Engineer: The target is a leucine-rich repeat domain-containing protein from a Bacteroidaceae bacterium, and the binder is an antibody Fv with a heavy and a light chain.
Target sequence: MKRNLLFTLMALLPIVANAYNAKIDGIYYNFSGENATVTSDGTNSYTGEVVIPESVIYNGGVYRVTSIGYRAFYGCSGLTSVTIPNSVTEIGDMVFNGCSSLTSVTIPESVTSISGSAFYGCI
Starting design, our first template: VH: QVQLQQSGPELVRPGVSVKISCKGSGHTSDNDAVHWVRQSHVKSLEWIGVIGLGPDVTNYNQRFKGKATMTVDKSSSTAYLELARLTSEDSAIYYCSRYHGTDDDVDTYWGQGTTLTVSS VL: DIMLTQSPLSLPVSLGDQASISCRSSQGLVDGNGNTYLEWYLQKPGQSPKLLIYKVSNRYSGVPDRFSGSGSGTDFILKISRVEAEDLGVYYCFQLGIDTSTFGGGTKLEIK

This is the structural model for those sequences.
């Protein structure tokens, strides 16, 4: 009962939970300090092969991609692969939830934190 | 006072390539970037692109793709701008600017400029 | 590409006057979270440009408080409350874009 309520509440907040600062080369990011977090626009827009870079340029500055945020690839049923760079140390909650076509994901050794529900609904 | 040191003026014939250097003193961070800008009397200031001093990341103004190539020597913290197949339209002063930005703050320093003259 | 149009192209003033310089963007400069990366630079004769204002209204370190920036969307203004001789030169607005960054055409601040 508790777990179902949590998923219901999470599902009702896709726009707020997936706000982004910029879309760069097809990937959505939020920026804080000197770091970037991969996110989404809340519409399951990732398809095919996604290669996450180690760093991005955002409005003239260099940011390291250090995390993949809450529901970043949520419901992306057309997503077939994701390359995660060694700069990423954290993979958030429900990141790969609903990625039914994802055939391979390599988690680099740099990742020290993966939410237990990151792969919920993946095959 | 931090100031970037650029290589000296260039006078060249059309069709050659030139490589301009930009070197700063002091500490650099993996989040430091170098912007390249040119200034001519025709177009005033034009942004050429930006390159990271640490990581291999670049973003080019589309108008300069194929003309300009930005590189960095990380051991000397020196940025380079190479300009290919020069024409008289490439005559300008070329500036580098070191840029360190966060979501809250900015720090920036400029080079003195490098005058490029392409004789016709 | 985002075009920035500055006006006036030349602004003659007397020392002590207030000056206002306009920068208009061809499209809105607000990103997904309301941030606007518009800057103002001063270039004095024979010198490289120097940053005055970043993110529309923030004064860069060491810039006197007689300089202020404002605006939103497509319309931005730099004001100088009391022009001093060291303020003379060419002012540029600059937008830091996701893909391409662009300069305005410049406004020359000069003595009448």
């Amino acid at each position: 009962m508790k777990r179902n309520l949590l998923f219901t509440l999470m599902a009702l907040l896709p726009i707020v939970a997936n706000a982004y600062n910029a879309k760069i080369d097809g990937i959505y990011y939020n920026f804080s300090g000197e770091n970037a977090t991969v996110t989404s626009d809340g519409t399951n827009s990732y398809t095919g092969e996604v290669v996450i870079p180690e760093s991005v340029i955002y409005n003239g500055g260099v940011y390291r991609v250090t995390s993949i945020g809450y529901r970043a690839f949520y419901g992306c049923s057309g997503l077939t692969s994701v390359t995660i760079p060694n700069s990423v140390t954290e993979i958030g909650d429900m990141v790969f939830n609903g990625c039914s076509s994802l055939t391979s994901v390599t988690i680099p050794e740099s990742v020290t934190s993966i939410s237990g529900s990151a792969f919920y609904g993946c095959i | 006072q931090v100031q970037l040191q650029q290589s000296g003026p260039e006078l060249v014939r059309p069709g050659v390539s030139v490589k301009i250097s930009c070197k700063g003193s002091g500490h650099t961070s993996d989040n430091d970037a170098v912007h390249w800008v040119r200034q001519s009397h025709v177009k005033s200031l034009e942004w050429i692109g930006v390159i990271g001093l640490g990581p291999d990341v670049t973003n080019y103004n589309q108008r300069f793709k194929g003309k300009a190539t930005m590189t960095v020597d990380k051991s000397s913290s020196t940025a380079y701008l190479e300009l290919a197949r020069l024409t008289s339209e490439d005559s300008a002063i070329y500036y580098c600017s070191r840029y360190h930005g966060t979501d809250d703050d900015v720090d920036t320093y400029w080079g003195q400029g490098t005058t490029l003259t392409v004789s016709s | 590409d985002i075009m920035l149009t500055q006006s006036p192209l030349s602004l003659p003033v007397s020392l002590g006057d207030q000056a206002s310089i306009s920068c208009r963007s061809s499209q809105g400069l607000v990103d997904g979270n309301g941030n606007t990366y518009l800057e103002w630079y001063l270039q004095k004769p024979g010198q490289s440009p120097k940053l005055l204002i970043y993110k529309v209204s923030n004064r860069y370190s060491g810039v006197p408080d007689r300089f202020s920036g404002s605006g939103s969307g497509t319309d931005f203004i730099l004001k100088i409350s009391r022009v001093e001789a060291e303020d003379l030169g060419v002012y540029y607005c600059f937008q830091l874009g996701i893909d391409t960054s662009t300069f305005g055409g410049g406004t020359k601040l000069e003595i009448k």

Analyst: Every structure here, and every shift in binding, is computed rather than measured. Residue numbers run sequentially along each chain as shown.

Engineer: Round one makes three light-chain swaps: D31W and G32A in CDR-L1, and I98D in CDR-L3. How does it fare?

Analyst: It is a poorer predicted binder, so the template stays. Light Asp31 hydrogen-bonds to target Tyr58; Trp31 instead lies against Ala22 and Tyr58. Ala32 gains contact with target Tyr20. Light Ile98 rests on target Ala22, while Asp98 has no steady partner. A likely factor is that a charged side chain replaces a greasy one beside an alanine, though the three swaps can't be separated.

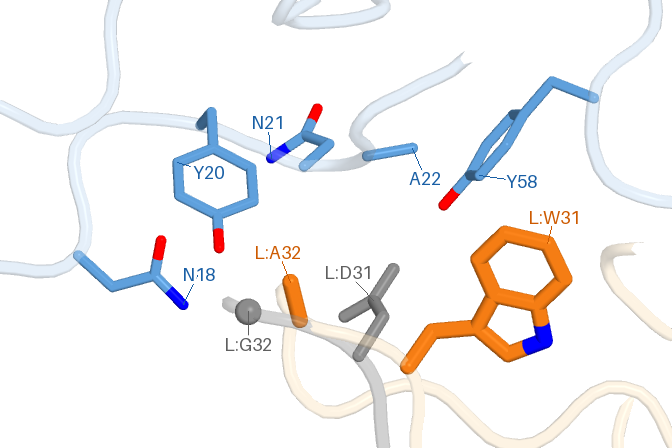
Light D31W and G32A, with the old side chains in gray, the new ones in orange and target residues Asn18, Tyr20, Asn21, Ala22 and Tyr58 in blue. Here and below, any dashes link polar atoms that lie close in one sampled model; some don't hold up in repeat predictions, and the text doesn't count them.

Engineer: Next come heavy P55S in CDR-H2 and light N33Q in CDR-L1. What happens?

Analyst: Predicted binding is improved, and this pair becomes the template. Heavy Pro55 sits against target Ser55 and Val62, and Ser55 keeps only a light touch on them. The gain in contacts is on the light chain: Asn33 grazes target Tyr20 and Asn21, whereas Gln33 lies against Ala19, Tyr20 and Asn21 and hydrogen-bonds to Asn30. Glutamine's extra length probably helps it reach these polar neighbors, but the swaps arrive together, so the credit is shared.

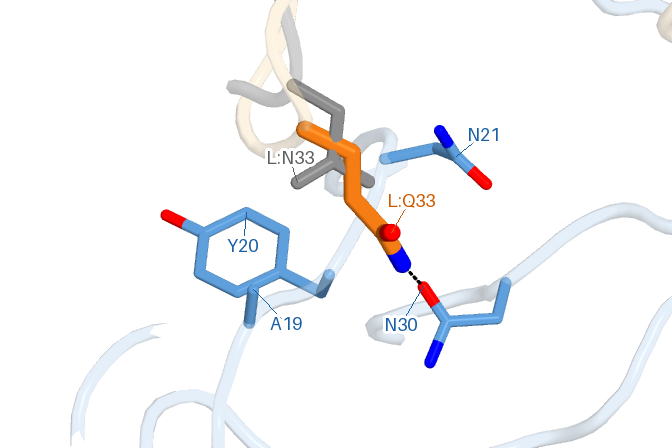
Light N33Q beside target residues Ala19, Tyr20, Asn21 and Asn30.

Engineer: The third round combines heavy G52P and V57I, both in CDR-H2, with light L96R in CDR-L3. Where does it land?

Analyst: It ranks far lower, and the template holds. In the template, heavy Val57 rests on target Ser55, Ile57 and Val62, light Leu96 covers Asn59, and heavy Gly52 lightly meets Val62. With the swaps, the model no longer settles on a reliable binding arrangement, so there are no new contacts to read. Proline's rigidity in place of flexible glycine may contribute, but nothing here singles out one swap.

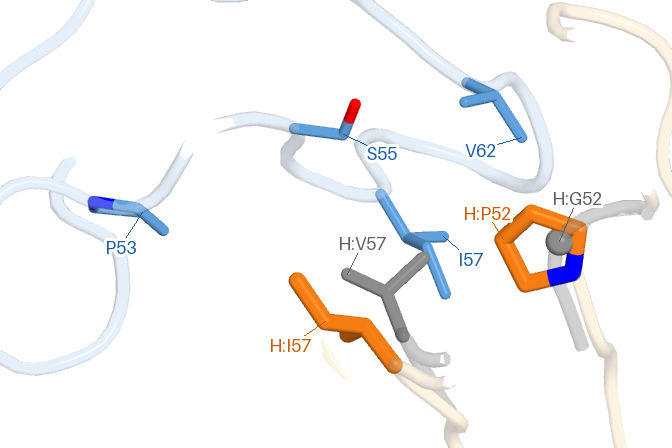
Heavy V57I and G52P near target residues Pro53, Ser55, Ile57 and Val62.

Engineer: Now heavy S29R in CDR-H1, heavy Y99L in CDR-H3 and light G32D in CDR-L1. Does the score move?

Analyst: Sharply down: this design is far inferior by the score and is not carried forward. Heavy Ser29 has no steady target contact to lose. Heavy Tyr99, however, lies over target Gly60 and Gly61, and light Gly32 shares a backbone-to-backbone hydrogen bond with Asn21. The predicted complex becomes unreliable, so the cause stays open. One possibility is that leucine, lacking tyrosine's aromatic ring, covers the glycines less well.

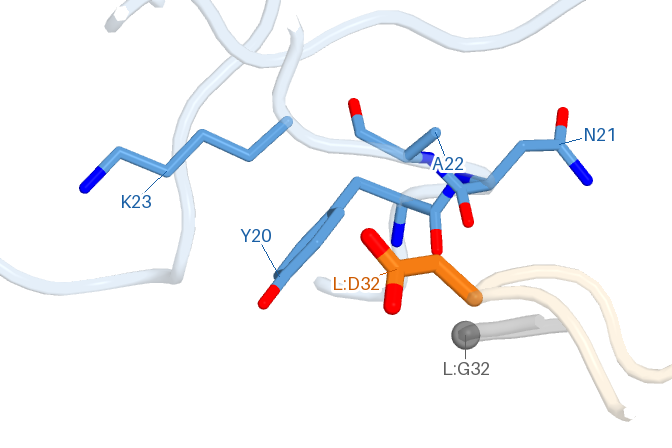
Light G32D, laid onto the earlier design's pose, near target residues Tyr20, Asn21, Ala22 and Lys23.

Engineer: Round five swaps heavy N31R in CDR-H1, heavy G101R in CDR-H3 and light G32S in CDR-L1. What is the result?

Analyst: Predicted affinity increases, and all three swaps enter the template. Heavy Asn31 hydrogen-bonds to the backbone of target Glu34 and Val62. Arg31 keeps the Glu34 bond, adds one to Asn35, and spreads over Glu34, Val62 and Arg64, despite the like charge of Arg64. Heavy Gly101 only grazes Tyr63; Arg101 hydrogen-bonds to it and to the backbone of Tyr58 and Asn59. Light Ser32 bonds through its side chain to the backbone of Asn21. The long, polar arginines plausibly reach more of the target, though no swap is tested alone.

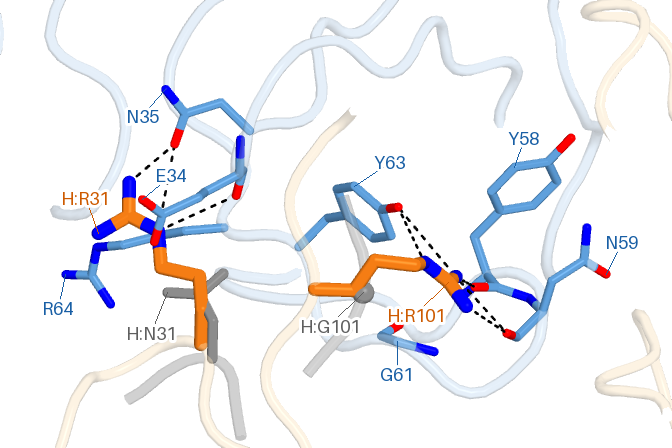
Heavy N31R and G101R among target residues Glu34, Asn35, Tyr58, Asn59, Gly61, Tyr63 and Arg64.

Engineer: What if the heavy chain takes R31P in CDR-H1, with Y99L and D103L in CDR-H3?

Analyst: It is a far poorer predicted binder, and the template is unchanged. Pro31 gives up all of Arg31's contacts, and neighboring heavy Asp30 loses its salt bridge with target Arg64. Leu99 touches Gly60 as lightly as Tyr99 does in this template. Leu103 trades a hydrogen bond to the backbone of Gly33 for contact with Tyr58. The loss of polar and charged partners fits the drop, but the three swaps share the blame.

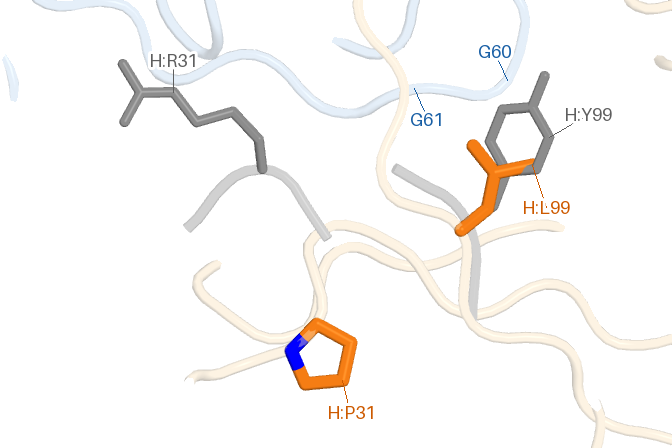
Heavy R31P and Y99L, with the old binder laid onto the new pose, near target residues Gly60 and Gly61.

Engineer: Consider heavy S55T and T58H, both in CDR-H2, with light D31E in CDR-L1. Better or worse?

Analyst: Neither: predicted binding is essentially unchanged, and the template stays. Heavy Thr55 sits more firmly against target Ser55, while His58 still only brushes Ile57. Light Glu31 loses Asp31's hydrogen bond to Tyr58. Elsewhere, light Tyr37 and Leu96 gain contacts with Tyr58 and Asn59, while light Gln33 loses hydrogen bonds to Asn21 and the backbone of Phe31. The gains and losses may simply offset each other.

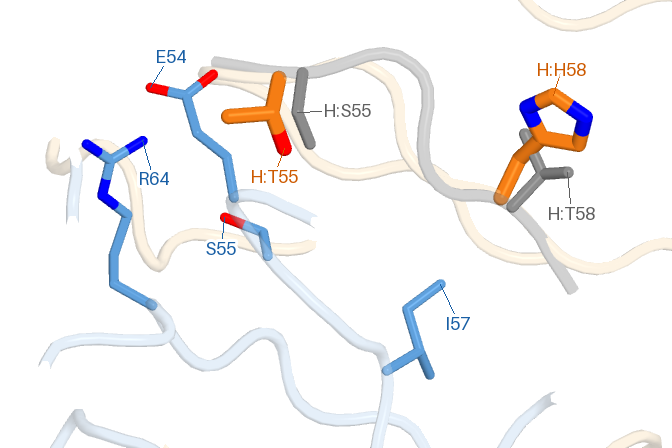
Heavy S55T and T58H near target residues Glu54, Ser55, Ile57 and Arg64.

Engineer: Round eight changes heavy H35N in CDR-H1, V50H in CDR-H2 and Y99T in CDR-H3. How does that rank?

Analyst: Far lower, so nothing is carried forward. Heavy His35 hydrogen-bonds to the backbone of target Gly60 and rests against it; Asn35 does neither. His50 still lies on Ile57, as Val50 does, and Thr99 keeps only the light touch on Gly60. Asparagine's shorter side chain may fall short of Gly60, but the round can't show how much each swap costs.

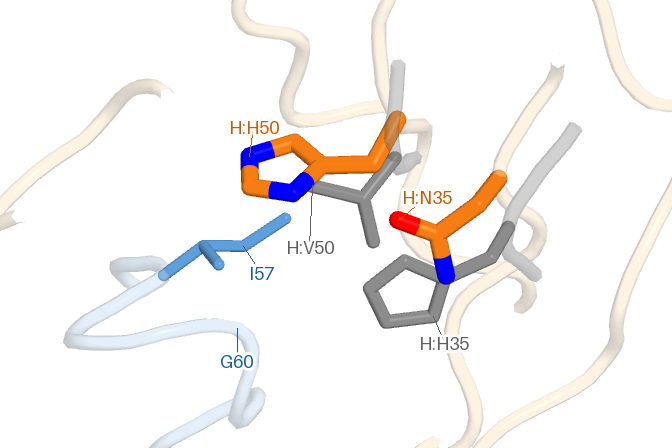
Heavy V50H and H35N near target residues Ile57 and Gly60.

Engineer: And heavy D32S in CDR-H1, heavy G52W in CDR-H2 and light G97H in CDR-L3?

Analyst: Predicted binding is greatly reduced, and the template remains. All three original residues make only light contacts: heavy Asp32 and Gly52 with target Val62, light Gly97 with Asn59 and Gly60. After the swaps, the modelled complex is too uncertain to interpret. Bulk is a reasonable suspect, since tryptophan and histidine replace glycines close to the target.

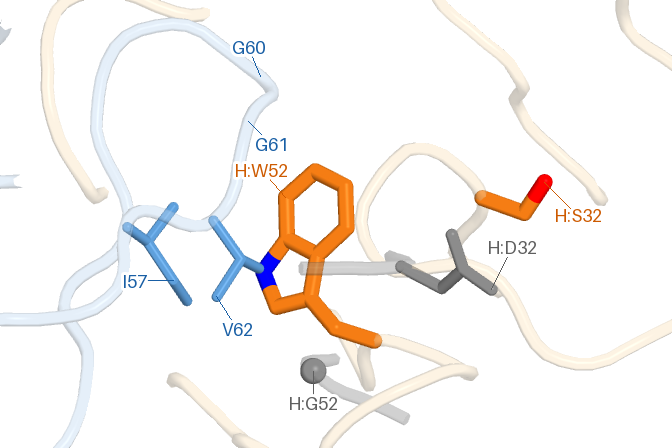
Heavy G52W and D32S near target residues Ile57, Gly60, Gly61 and Val62.

Engineer: This round has heavy S55T in CDR-H2 again, now with light S32D in CDR-L1 and light G97I in CDR-L3. What does it do?

Analyst: It is inferior by the score, and the template stands. Heavy Thr55 again rests more firmly on target Ser55. Light Asp32 still lies against Asn21 but loses Ser32's hydrogen bond to that residue's backbone. Ile97 keeps a light touch on Asn59 and drops the one on Gly60. The missing hydrogen bond may matter, though the light-chain swaps can't be told apart.

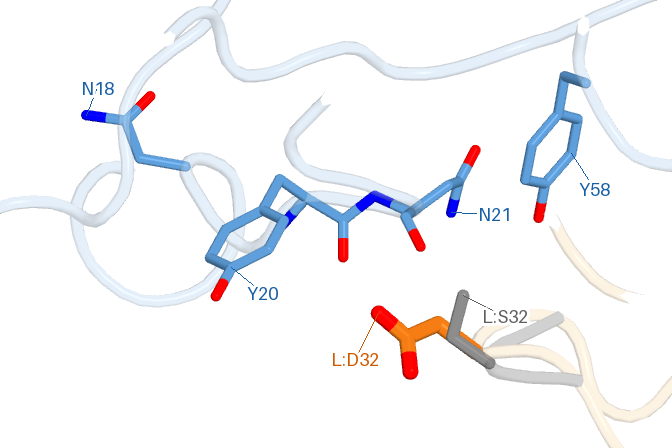
Light S32D near target residues Asn18, Tyr20, Asn21 and Tyr58.

Engineer: Next, three heavy swaps: D30E in CDR-H1, with G52A and G54K in CDR-H2. Where does this one rank?

Analyst: Higher than the template, which it replaces. Glu30 keeps Asp30's salt bridge with target Arg64, although it also comes near the like-charged Glu54. Ala52 now rests on Ile57 and Val62, where Gly52 only grazes Val62. Lys54, like Gly54, has no steady target contact. Heavy Ser55 and Asn59 also gain hydrogen bonds, to Ser55 and the backbone of Ile57. Alanine's small nonpolar side chain suits these greasy neighbors, which may be part of the gain.

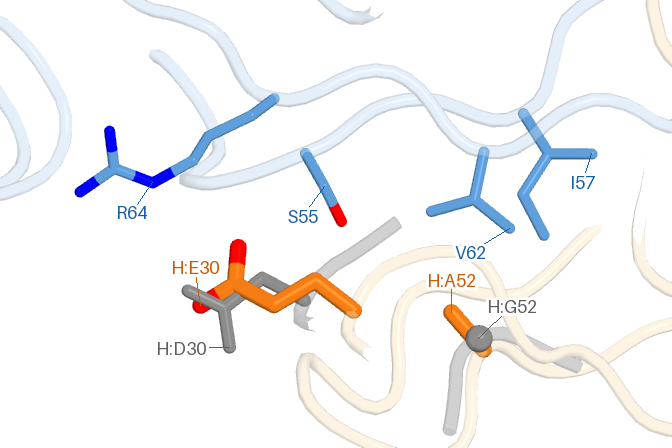
Heavy D30E and G52A near target residues Ser55, Ile57, Val62 and Arg64.

Engineer: How about heavy V50Y in CDR-H2 with light G97S and I98P in CDR-L3?

Analyst: Predicted affinity decreases by a large margin, and the template is kept. Heavy Val50 rests on target Ile57. Light Gly97 hydrogen-bonds through its backbone to both the backbone and side chain of Asn59. Light Ile98 shares another backbone bond with Asn59 and covers Ile24 and Tyr58. The variant's pose is unreliable, so its contacts can't be compared. Proline's limited backbone hydrogen bonding could be one problem among several.

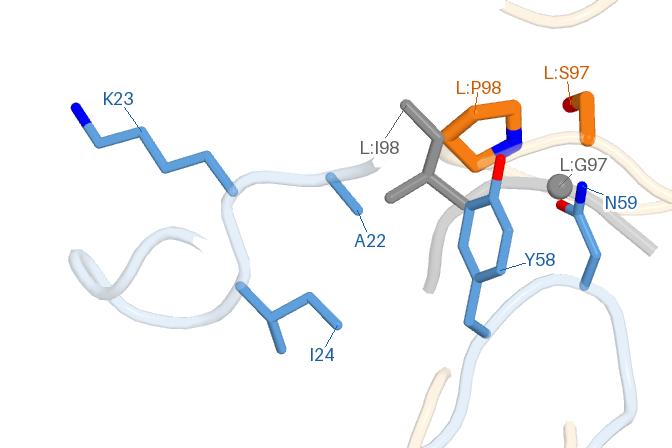
Light I98P and G97S near target residues Ala22, Lys23, Ile24, Tyr58 and Asn59.

Engineer: Then heavy D32R in CDR-H1, heavy D103N in CDR-H3 and light S32N in CDR-L1. What is the verdict?

Analyst: It ranks far lower and is dropped. Yet heavy Arg32 brushes target Val62 just as Asp32 does, and light Asn32 keeps Ser32's contact and hydrogen bond with Asn21. Heavy Asn103 shifts from a light touch on Tyr63 to one on Gly33 and Glu34. Heavy Arg31 gains a salt bridge with Glu34, while heavy Asn59 loses its hydrogen bond to the backbone of Ile57. These modest changes don't explain so large a drop.

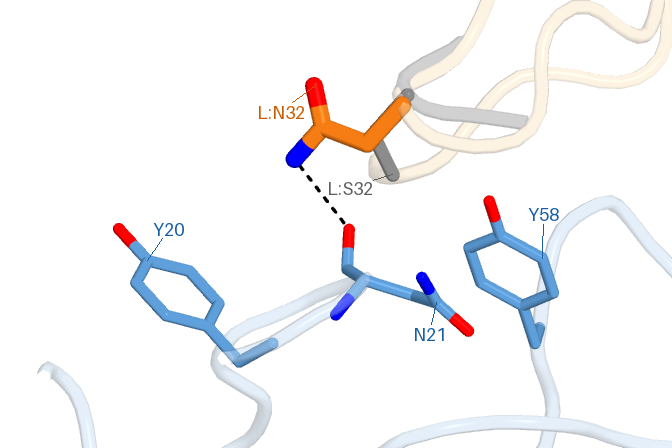
Light S32N near target residues Tyr20, Asn21 and Tyr58.

Engineer: Round fourteen pairs heavy S55K and N59W, both in CDR-H2, with light S32R in CDR-L1. Does it displace the template?

Analyst: No, it is a poorer predicted binder. Heavy Lys55 exchanges a hydrogen bond with target Ser55 for a salt bridge with Glu54. Heavy Trp59 loses Asn59's bond to the backbone of Ile57, keeping only light contact there and with Asp25. Light Arg32 hydrogen-bonds to the backbone of Tyr20 rather than Asn21. Heavy Arg101 also pulls away from Asn59 and Gly60. The new charged contacts apparently don't make up for those losses.

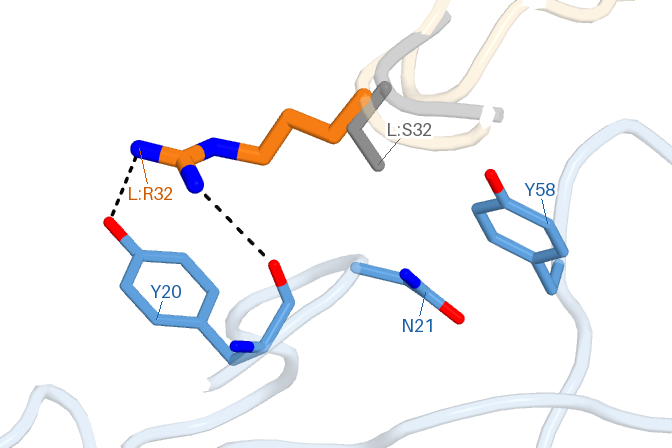
Light S32R near target residues Tyr20, Asn21 and Tyr58.

Engineer: So which design finishes as the overall best?

Analyst: The template from round eleven, which ranks far higher than the starting design and has a confidently predicted interface.
Final design: VH: QVQLQQSGPELVRPGVSVKISCKGSGHTSERDAVHWVRQSHVKSLEWIGVIALKSDVTNYNQRFKGKATMTVDKSSSTAYLELARLTSEDSAIYYCSRYHRTDDDVDTYWGQGTTLTVSS VL: DIMLTQSPLSLPVSLGDQASISCRSSQGLVDSQGNTYLEWYLQKPGQSPKLLIYKVSNRYSGVPDRFSGSGSGTDFILKISRVEAEDLGVYYCFQLGIDTSTFGGGTKLEIK

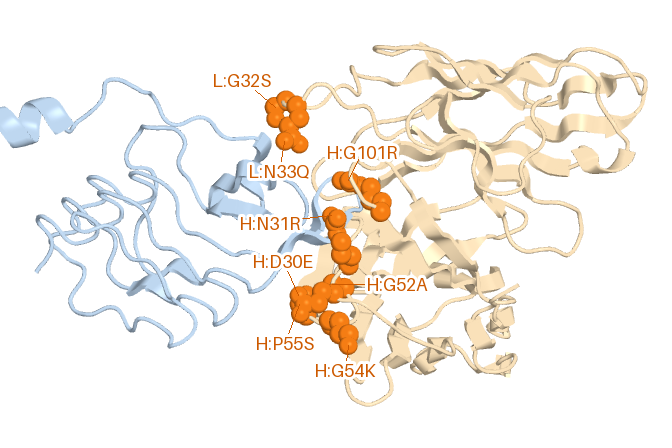
The whole final complex, with the target in pale blue, the binder in pale orange and the side chains that differ from the start as orange spheres.

Engineer: What does this target want from a binder?

Analyst: The predictions favor a heavy chain that joins polar reach to a compact, greasy center. Arginines at heavy 31 and 101 engage Glu34, Val62 and the Tyr58 to Tyr63 stretch, and an acid at heavy 30 pairs with Arg64. Valines at heavy 50 and 57, with a small alanine at 52, suit Ile57 and Val62. Proline or tryptophan at 52 appears only in designs that rank far lower. His35 and Tyr99 are best kept near Gly60, and a small serine at 55 and Asn59 retained.

On the light chain, Ser32 and Gln33 serve the polar patch around Asn21, with Asp31 and Tyr37 beside Tyr58 and Asn59. Leu96, Gly97 and Ile98 are best left alone: every design that changes one of them ranks lower. What to avoid is charge at light 96 or 98, bulk at light 97, and proline at heavy 31. Most swaps arrive in groups, so these are leanings, not isolated effects.